The nanobody covered a largely helical face of its target, a CARD domain-containing protein from Bilateria, where a hydrophobic patch was bordered by polar and charged side chains.

Target: MDEKHKELLELHRSKFVRAIDVDRIYSILKSADVLSDDDISTINSQTSKTAKVEKLLDILPSKGMLAFQNLCHALETTYPHLLTLMFLGGNHKNATVATLTI

Starting nanobody: QVQLVESGGGLVRTGGSLRLSCAASGSGASIFLVKWYRQAPGLQREWIATIFSNRLIVYASSVEGRFTGSRENEETVYLYLNNLEPEDTAVYYCEVLDWAGLRYYWGQGTQVTVSS

This is the structural model for those sequences.
């Protein structure tokens, strides 16, 4: 994973831990070859939903140069508001209403 | 090296329409998202839309319902300006975020002028 992608992932770590249910994104990340069945088994061995997300975020940086891009593609369909929070920051402050088209 | 070119601006009458384009050129261009801004003389630059994909587009309330974004491919994004009013007169800019660089500011903008 590129260093800039690792930095962005760490910056938003708390938002991911609070919002993501890993079960919603496993099939997408497995289809993209980001996660193996062994990886999913390791994540699922954690005892809470938040601990599972923490474990996912610990292993993603080791999953190749496309891991961040594939995570963002998964978020587009599952948690689009997380993606907008990551990339709209200061620009979003000037909008009174934003429309998401899904 | 990636370069951005905005185009499609011009002079139109009130109620008219234009299609703006934001095109990335150069080797390895791969657009993640495009932010559209506009700046009228003497005013601050205003964010108006962000295009992630054809399934995820965010609009400022000032243009919602009148402007429509679309993504043509990895290198080109459009902004359709409909029902234009004189207050839409501005220079329109795109900012591209690529997968590697995470931020760009490119080009000189494209002038949109709406006459009554």
């Amino acid at each position: 994973m590129d260093e800039k992608h690792k930095e962005l992932l760490e910056l938003h770590r708390s938002k991911f831990v609070r919002a993501i249910d890993v079960d919603r994104i496993y099939s997408i990340l497995k289809s993209a070859d980001v996660l193996s069945d062994d990886d999913i088994s390791t994540i699922n061995s954690q005892t809470s939903k938040t601990a599972k997300v923490e474990k996912l975020l610990d292993i993603l940086p080791s999953k190749g140069m496309l891991a961040f891009q594939n995570l963002c593609h998964a978020l587009e369909t599952t948690y689009p508001h997380l993606l907008t929070l990551m990339f709209l920051g200061g620009n979003h402050k000037n909008a009174t209403v934003a429309t998401l088209t899904i | 090296q990636v370069q951005l070119v905005e185009s499609g601006g011009g002079l139109v009458r009130t109620g008219g329409s234009l299609r703006l384009s934001c095109a990335a050129s150069g080797s390895g261009a791969s657009i993640f998202l495009v932010k559209w801004y506009r700046q009228a003389p003497g005013l601050q630059r205003e964010w108006i839309a962000t295009i992630f994909s054809n399934r995820l587009i965010v609009y400022a309330s000032s243009v919602e319902g009148r402007f429509t974004g679309s993504r043509e491919n990895e290198e080109t994004v459009y902004l359709y300006l409909n029902n234009l009013e004189p207050e839409d007169t501005a220079v329109y800019y795109c900012e591209v975020l690529d997968w590697a660089g995470l931020r760009y500011y490119w080009g000189q903008g494209t002038q949109v002028t709406v006459s009554s």

All structures and shifts in binding were computed, and none was checked by experiment. Numbering is sequential along each chain and follows no antibody scheme. Every substitution was made in the binder, on the best design so far, called the reference.

## Variant 1

Phe52→Leu/Trp99→Ser removed two aromatic side chains. Phe52 in CDR2 had rested on target Leu83, Thr84, Phe87 and Leu88, and Trp99 in CDR3 on target Phe68, Gln69 and Cys72. Benchmarked against the reference, the variant ranked far lower for predicted binding. No reliable complex emerged, plausibly because the smaller residues left both surfaces uncovered.

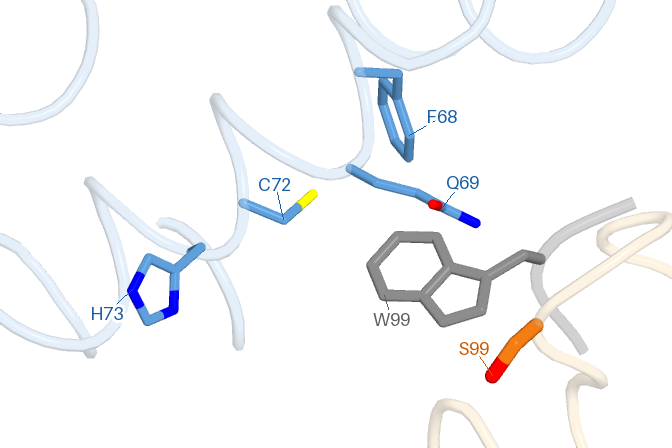
Trp99→Ser (old side chain gray, new orange) beside target Phe68, Gln69 and Cys72 (blue). Each close-up shows one of several predicted models, with close polar atoms joined by dashes; the text follows the consensus of the predictions, so the two can differ.

## Variant 2

Phe32→Leu/Ile57→Thr altered a CDR1 contact with target Phe87 and a CDR2 residue without a steady partner. The prediction was a large setback. The binder's placement became uncertain, for reasons the original contacts did not reveal.

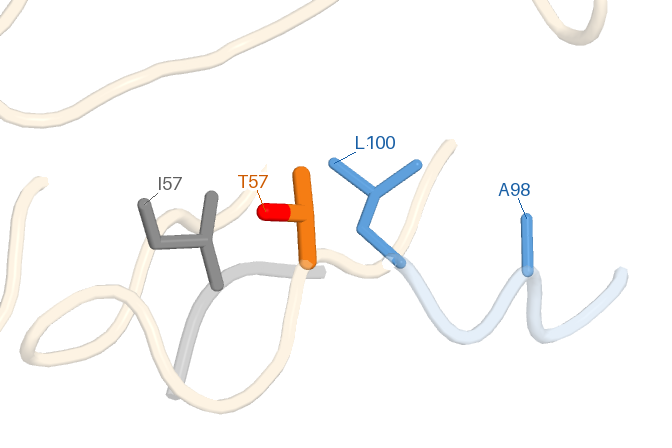
Ile57→Thr near target Ala98 and Leu100.

## Variant 3

Gly101→Trp/Leu102→Ser changed CDR3, where glycine had grazed target Lys4 and leucine had met Lys4 and His5. On this prediction, binding would be weaker. The tryptophan reached target His5, Leu8, Phe68 and Phe87, but the serine only brushed Lys4. Perhaps the added ring could not repay the loss of leucine's packing or glycine's flexibility.

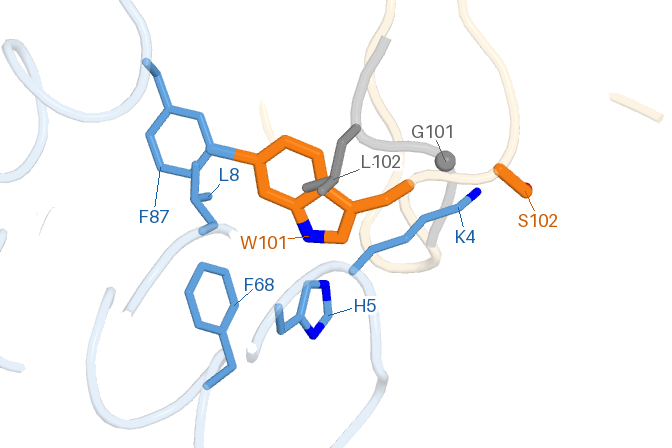
Gly101→Trp/Leu102→Ser with target Lys4, His5, Leu8, Phe68 and Phe87.

## Variant 4

Lys35→Val/Leu56→Val replaced a hydrogen-bond donor to the target's Phe87 backbone and a leucine lying against target Glu76, Pro80, Leu83 and Thr84. The variant was expected to bind less avidly than the reference. Its pose was unresolved; valine's inability to donate that bond, or its shorter reach, may have mattered.

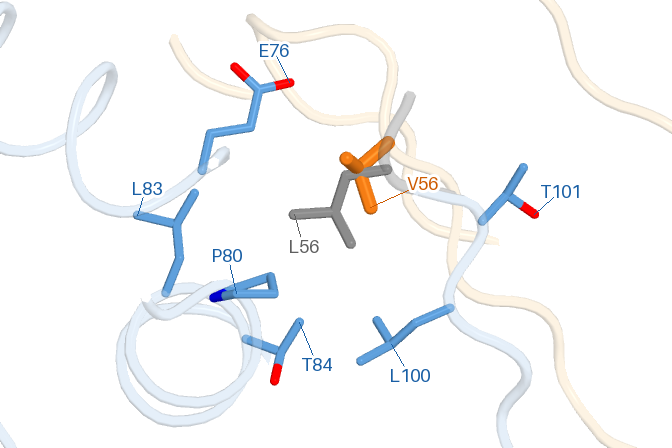
Leu56→Val, overlaid on the reference pose, near target Glu76, Pro80, Leu83 and Thr84.

## Variant 5

Phe32→Leu/Tyr59→Arg changed residues that had touched target Phe87 and, faintly, Ala98. With both in place, the binder was predicted to outbind the reference, and replaced it. Leu32 still met Phe87, suggesting that a ring was unnecessary there. Binder Arg59 made a backbone-to-backbone hydrogen bond with target Thr96, and binder Ser61 bonded to the backbone of target Asn94. Closer pairing with the target's C-terminal strand may explain the gain, though such bonds do not require arginine.

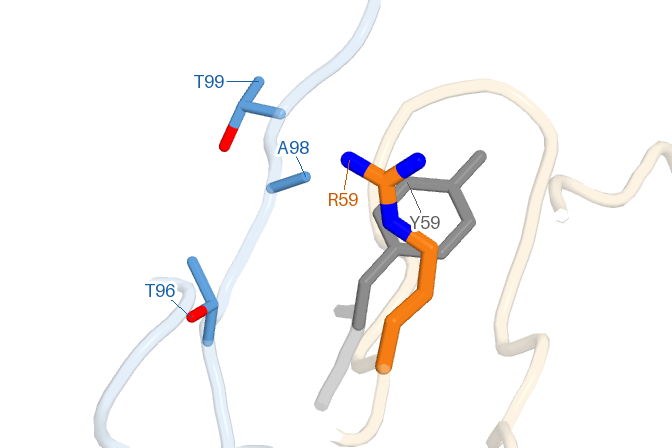
Tyr59→Arg beside target Thr96, Ala98 and Thr99.

## Variant 6

Ser53→Leu/Leu56→Tyr/Leu102→Ile involved, respectively, a hydrogen bond to target Glu76, contact with Pro80 and Leu83, and contact with Lys4, His5 and Leu8. As modeled, the combination impaired binding. Tyr56 gained hydrogen bonds to target Thr84 and the Pro80 backbone, but Leu53 met Glu76 without bonding, and binder Ile102 had no steady contact. The losses probably outweighed the gains.

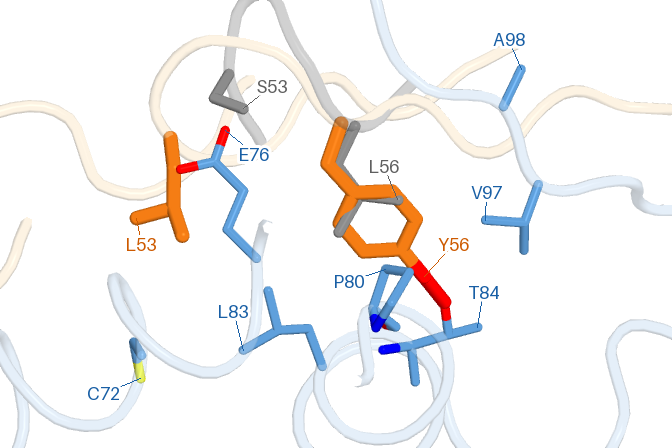
Ser53→Leu/Leu56→Tyr with target Glu76, Pro80, Leu83 and Thr84.

## Variant 7

Phe52→Ile/Leu56→Tyr/Leu97→Phe reshaped the hydrophobic center, where Phe52 and Leu97 had shared target Phe87 and Leu56 had covered target Pro80 and Leu83. The variant ranked far below the reference for predicted binding. It found no dependable pose, suggesting that shape mattered here as well as hydrophobicity.

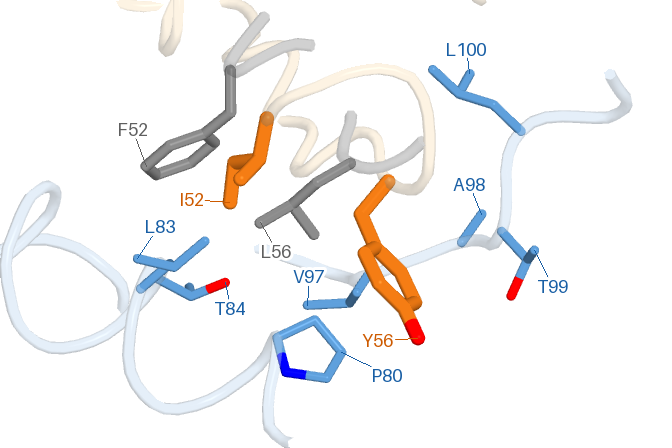
Phe52→Ile/Leu56→Tyr near target Pro80, Leu83 and Thr84.

## Variant 8

Leu56→Phe/Trp99→Asn/Ala100→Asn replaced the leucine on target Pro80, the tryptophan on Phe68, and an alanine skimming Asp2 and His5. In sum, the computed result was a major setback. No convincing complex formed. Trading the broad indole for a small amide was a plausible cause, though not an isolated one.

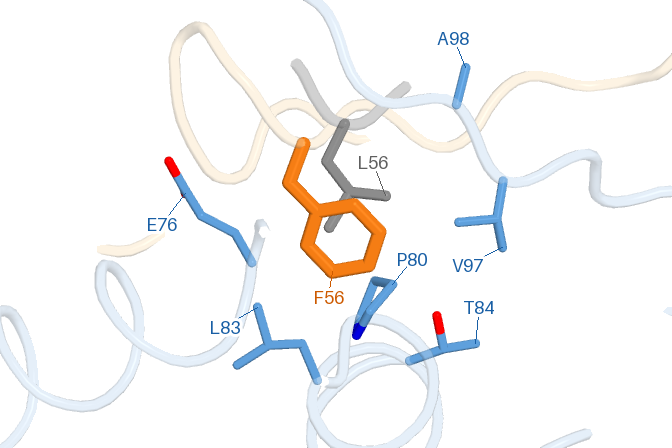
Leu56→Phe beside target Glu76, Pro80, Leu83 and Thr84.

## Variant 9

Leu32→Asn/Trp99→His increased polarity at positions that had covered target Phe87 and the surface around Phe68. The calculation indicated much weaker binding. The pose was uncertain, but both substitutions probably sacrificed nonpolar packing.

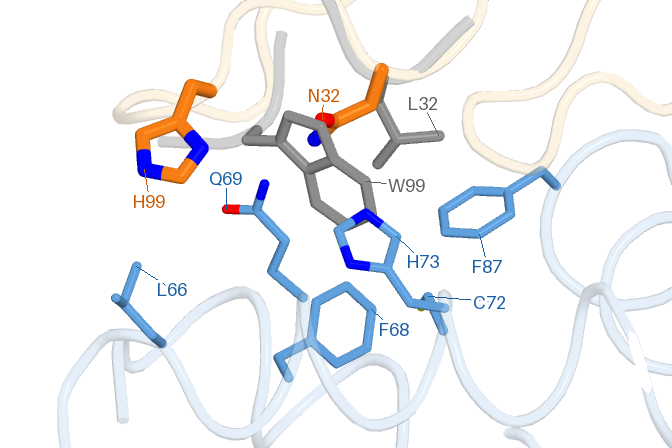
Leu32→Asn/Trp99→His, overlaid on the reference pose, near target Phe68, Cys72 and Phe87.

## Variant 10

Leu56→Gly/Ile57→Leu/Ala100→Ile changed the leucine on target Pro80 and Leu83, an isoleucine by then backbone-paired with target Ala98, and the alanine near Asp2. The variant was predicted to bind far less avidly. It could not be placed reliably. Glycine may have both removed packing and loosened the adjoining strand.

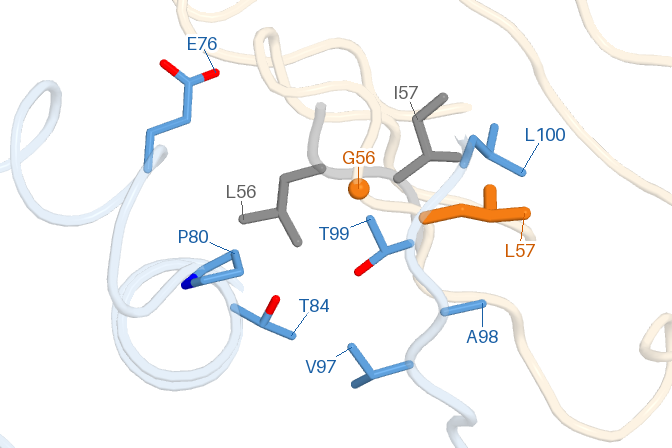
Leu56→Gly/Ile57→Leu with target Pro80, Thr84, Val97 and Ala98.

## Variant 11

Asn54→Thr/Trp99→Arg/Gly101→Leu replaced the tryptophan on target Phe68, Gln69 and Cys72, along with residues that had grazed target Leu100 and Lys4. The modeled binder greatly underperformed the reference. Arg99 kept a backbone hydrogen bond to target His5 and still met Gln69, but lost Phe68 and Cys72. Since Thr54 and Leu101 made little contact, the missing indole seemed the likeliest cause.

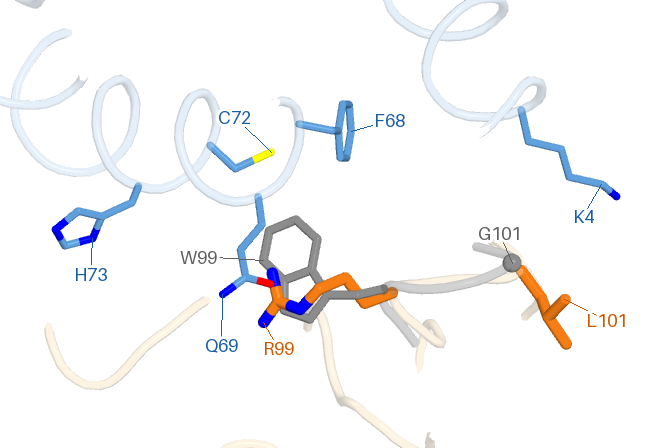
Trp99→Arg/Gly101→Leu near target Lys4, Phe68, Gln69 and Cys72.

## Variant 12

Phe52→Leu/Gly101→Glu exchanged the ring on target Leu83, Thr84, Phe87 and Leu88 and the glycine beside Lys4. In the model, the pair severely impaired binding. No clear pose remained. Leucine may have underfilled the patch, or glutamate may have strained CDR3.

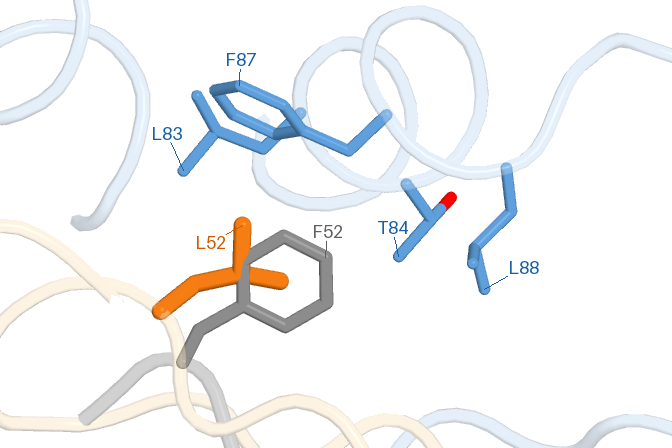
Phe52→Leu with target Leu83, Thr84, Phe87 and Leu88.

## Variant 13

Leu33→Ile/Ser53→Tyr altered a contact with target Phe87 and the hydrogen bond to Glu76. Against the reference, predicted binding ranked far lower. The complex was poorly defined; isoleucine's branching near the backbone or tyrosine's bulk could have spoiled the fit.

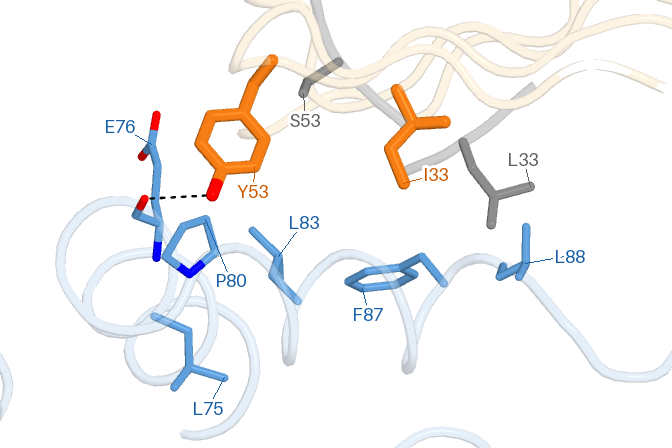
Leu33→Ile/Ser53→Tyr near target Glu76, Leu83 and Phe87.

## Variant 14

Asn54→Glu/Arg55→Lys changed CDR2 residues that had brushed target Leu100 and rested on Thr77, respectively. The prediction was a large improvement, and this became the reference. Glu54 still hardly touched the target. Lys55 lay against target Glu76, Thr77 and Ile102 and paired its backbone with target Leu100, while binder Glu74 gained a hydrogen bond to target Gln69. Longer strand pairing probably helped, though neither substitution was tested alone.

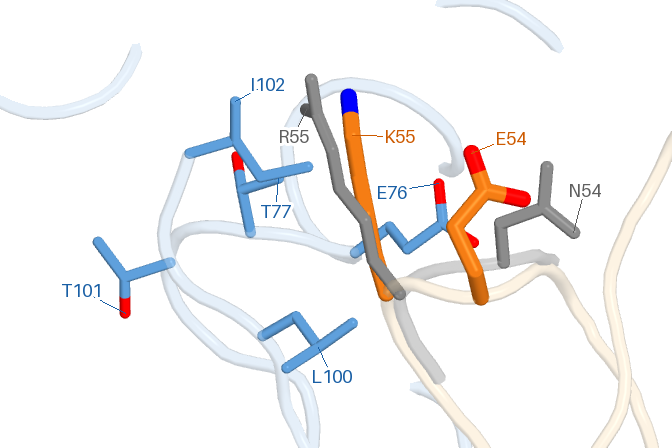
Asn54→Glu/Arg55→Lys with target Glu76, Thr77, Leu100 and Ile102.

## Variant 15

Ser53→Arg/Leu97→Asp put charges where serine had bonded to target Glu76 and leucine had met Phe87. On this prediction, binding would be much weaker. No trustworthy pose emerged. Burying aspartate against a phenyl ring would be costly, and arginine may have been too large despite its complementary charge.

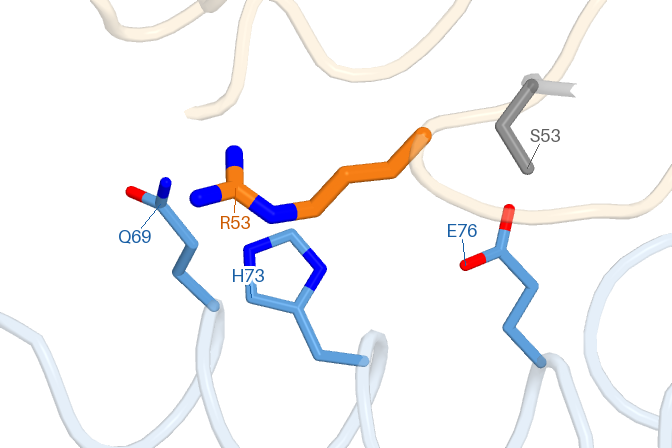
Ser53→Arg, overlaid on the reference pose, near target Gln69, His73 and Glu76.

## Variant 16

Leu32→Val/Lys55→Arg/Asp98→Ile changed the leucine on target Phe87, the lysine on target Glu76, Thr77 and Ile102, and an aspartate without steady contact. The variant was expected to bind more avidly and became the reference. Val32 retained Phe87, and Arg55 kept the lysine's contacts except Glu76. Ile98 had no steady partner but may have repositioned CDR3: binder Trp99 gained target Phe87, binder Leu102 gained Leu8, and the Gly101 backbone bond moved from target Lys4 to Asp2.

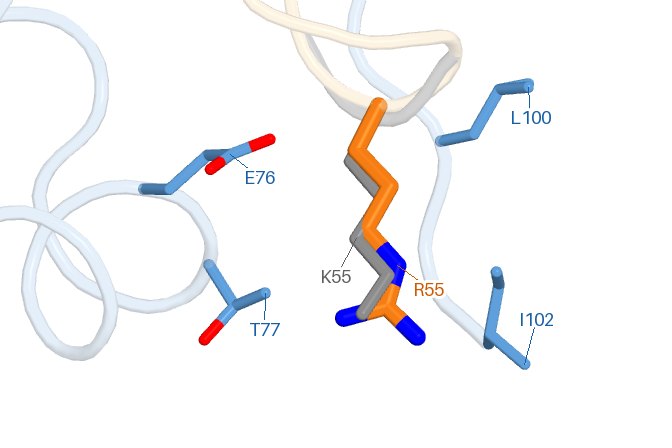
Lys55→Arg beside target Glu76, Thr77, Leu100 and Ile102.

## Variant 17

Gly101→Asp/Leu102→Trp replaced the glycine bonded to target Asp2 and the leucine on Lys4, His5 and Leu8. With these in place, the binder was predicted to fall far short of the reference. Trp102 reached target Phe68 and Phe87, but Asp101 lacked the Asp2 bond, and binder Trp99 lost its His5 bond and Phe87 contact. The new indole may have crowded the existing one.

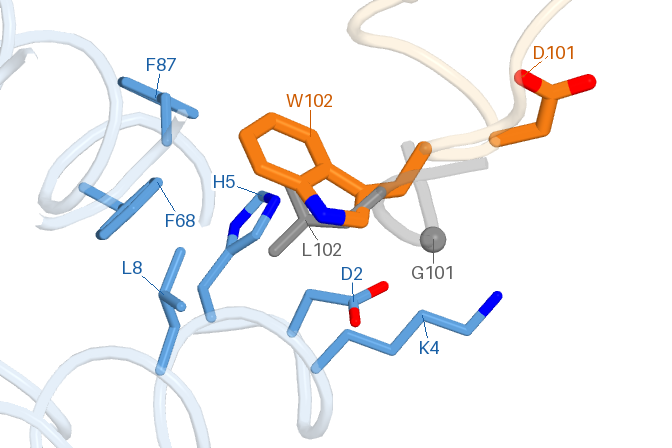
Gly101→Asp/Leu102→Trp with target Asp2, His5, Phe68 and Phe87.

## The resulting design

Variant 16 was the best overall, with predicted binding far better than the start. It carried Phe32→Val/Asn54→Glu/Tyr59→Arg/Asp98→Ile, position 55 having returned to arginine.

Final nanobody: QVQLVESGGGLVRTGGSLRLSCAASGSGASIVLVKWYRQAPGLQREWIATIFSERLIVRASSVEGRFTGSRENEETVYLYLNNLEPEDTAVYYCEVLIWAGLRYYWGQGTQVTVSS

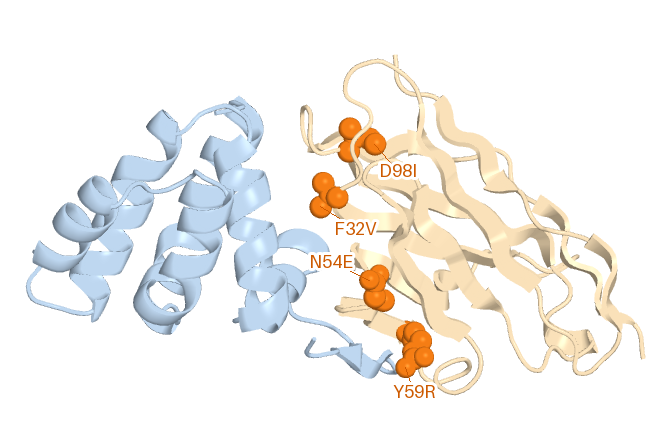
The final complex, with the target pale blue, the binder pale orange and side chains differing from the start as orange spheres.

Because substitutions always came in groups, preferences at single positions remained inferences. The predictions favored two aromatic anchors in the binder: Phe52 on target Leu83, Phe87 and Leu88, and Trp99 on target Phe68, Gln69, Cys72 and Phe87. Around them they favored aliphatic side chains, with valine or leucine at binder position 32 and leucine at 33, 56, 97 and 102. Small residues suited positions 53 and 101, serine to bond with target Glu76 and glycine beside the target's N-terminus.

The predictions also favored backbone pairing of binder residues 55, 57, 59 and 61 with target Leu100, Ala98, Thr96 and Asn94, with either lysine or arginine at 55. They disfavored variants that replaced an anchor, put polar side chains against target Phe87, or added bulk at binder positions 53, 56, 101 or 102, even when that bulk made new contacts.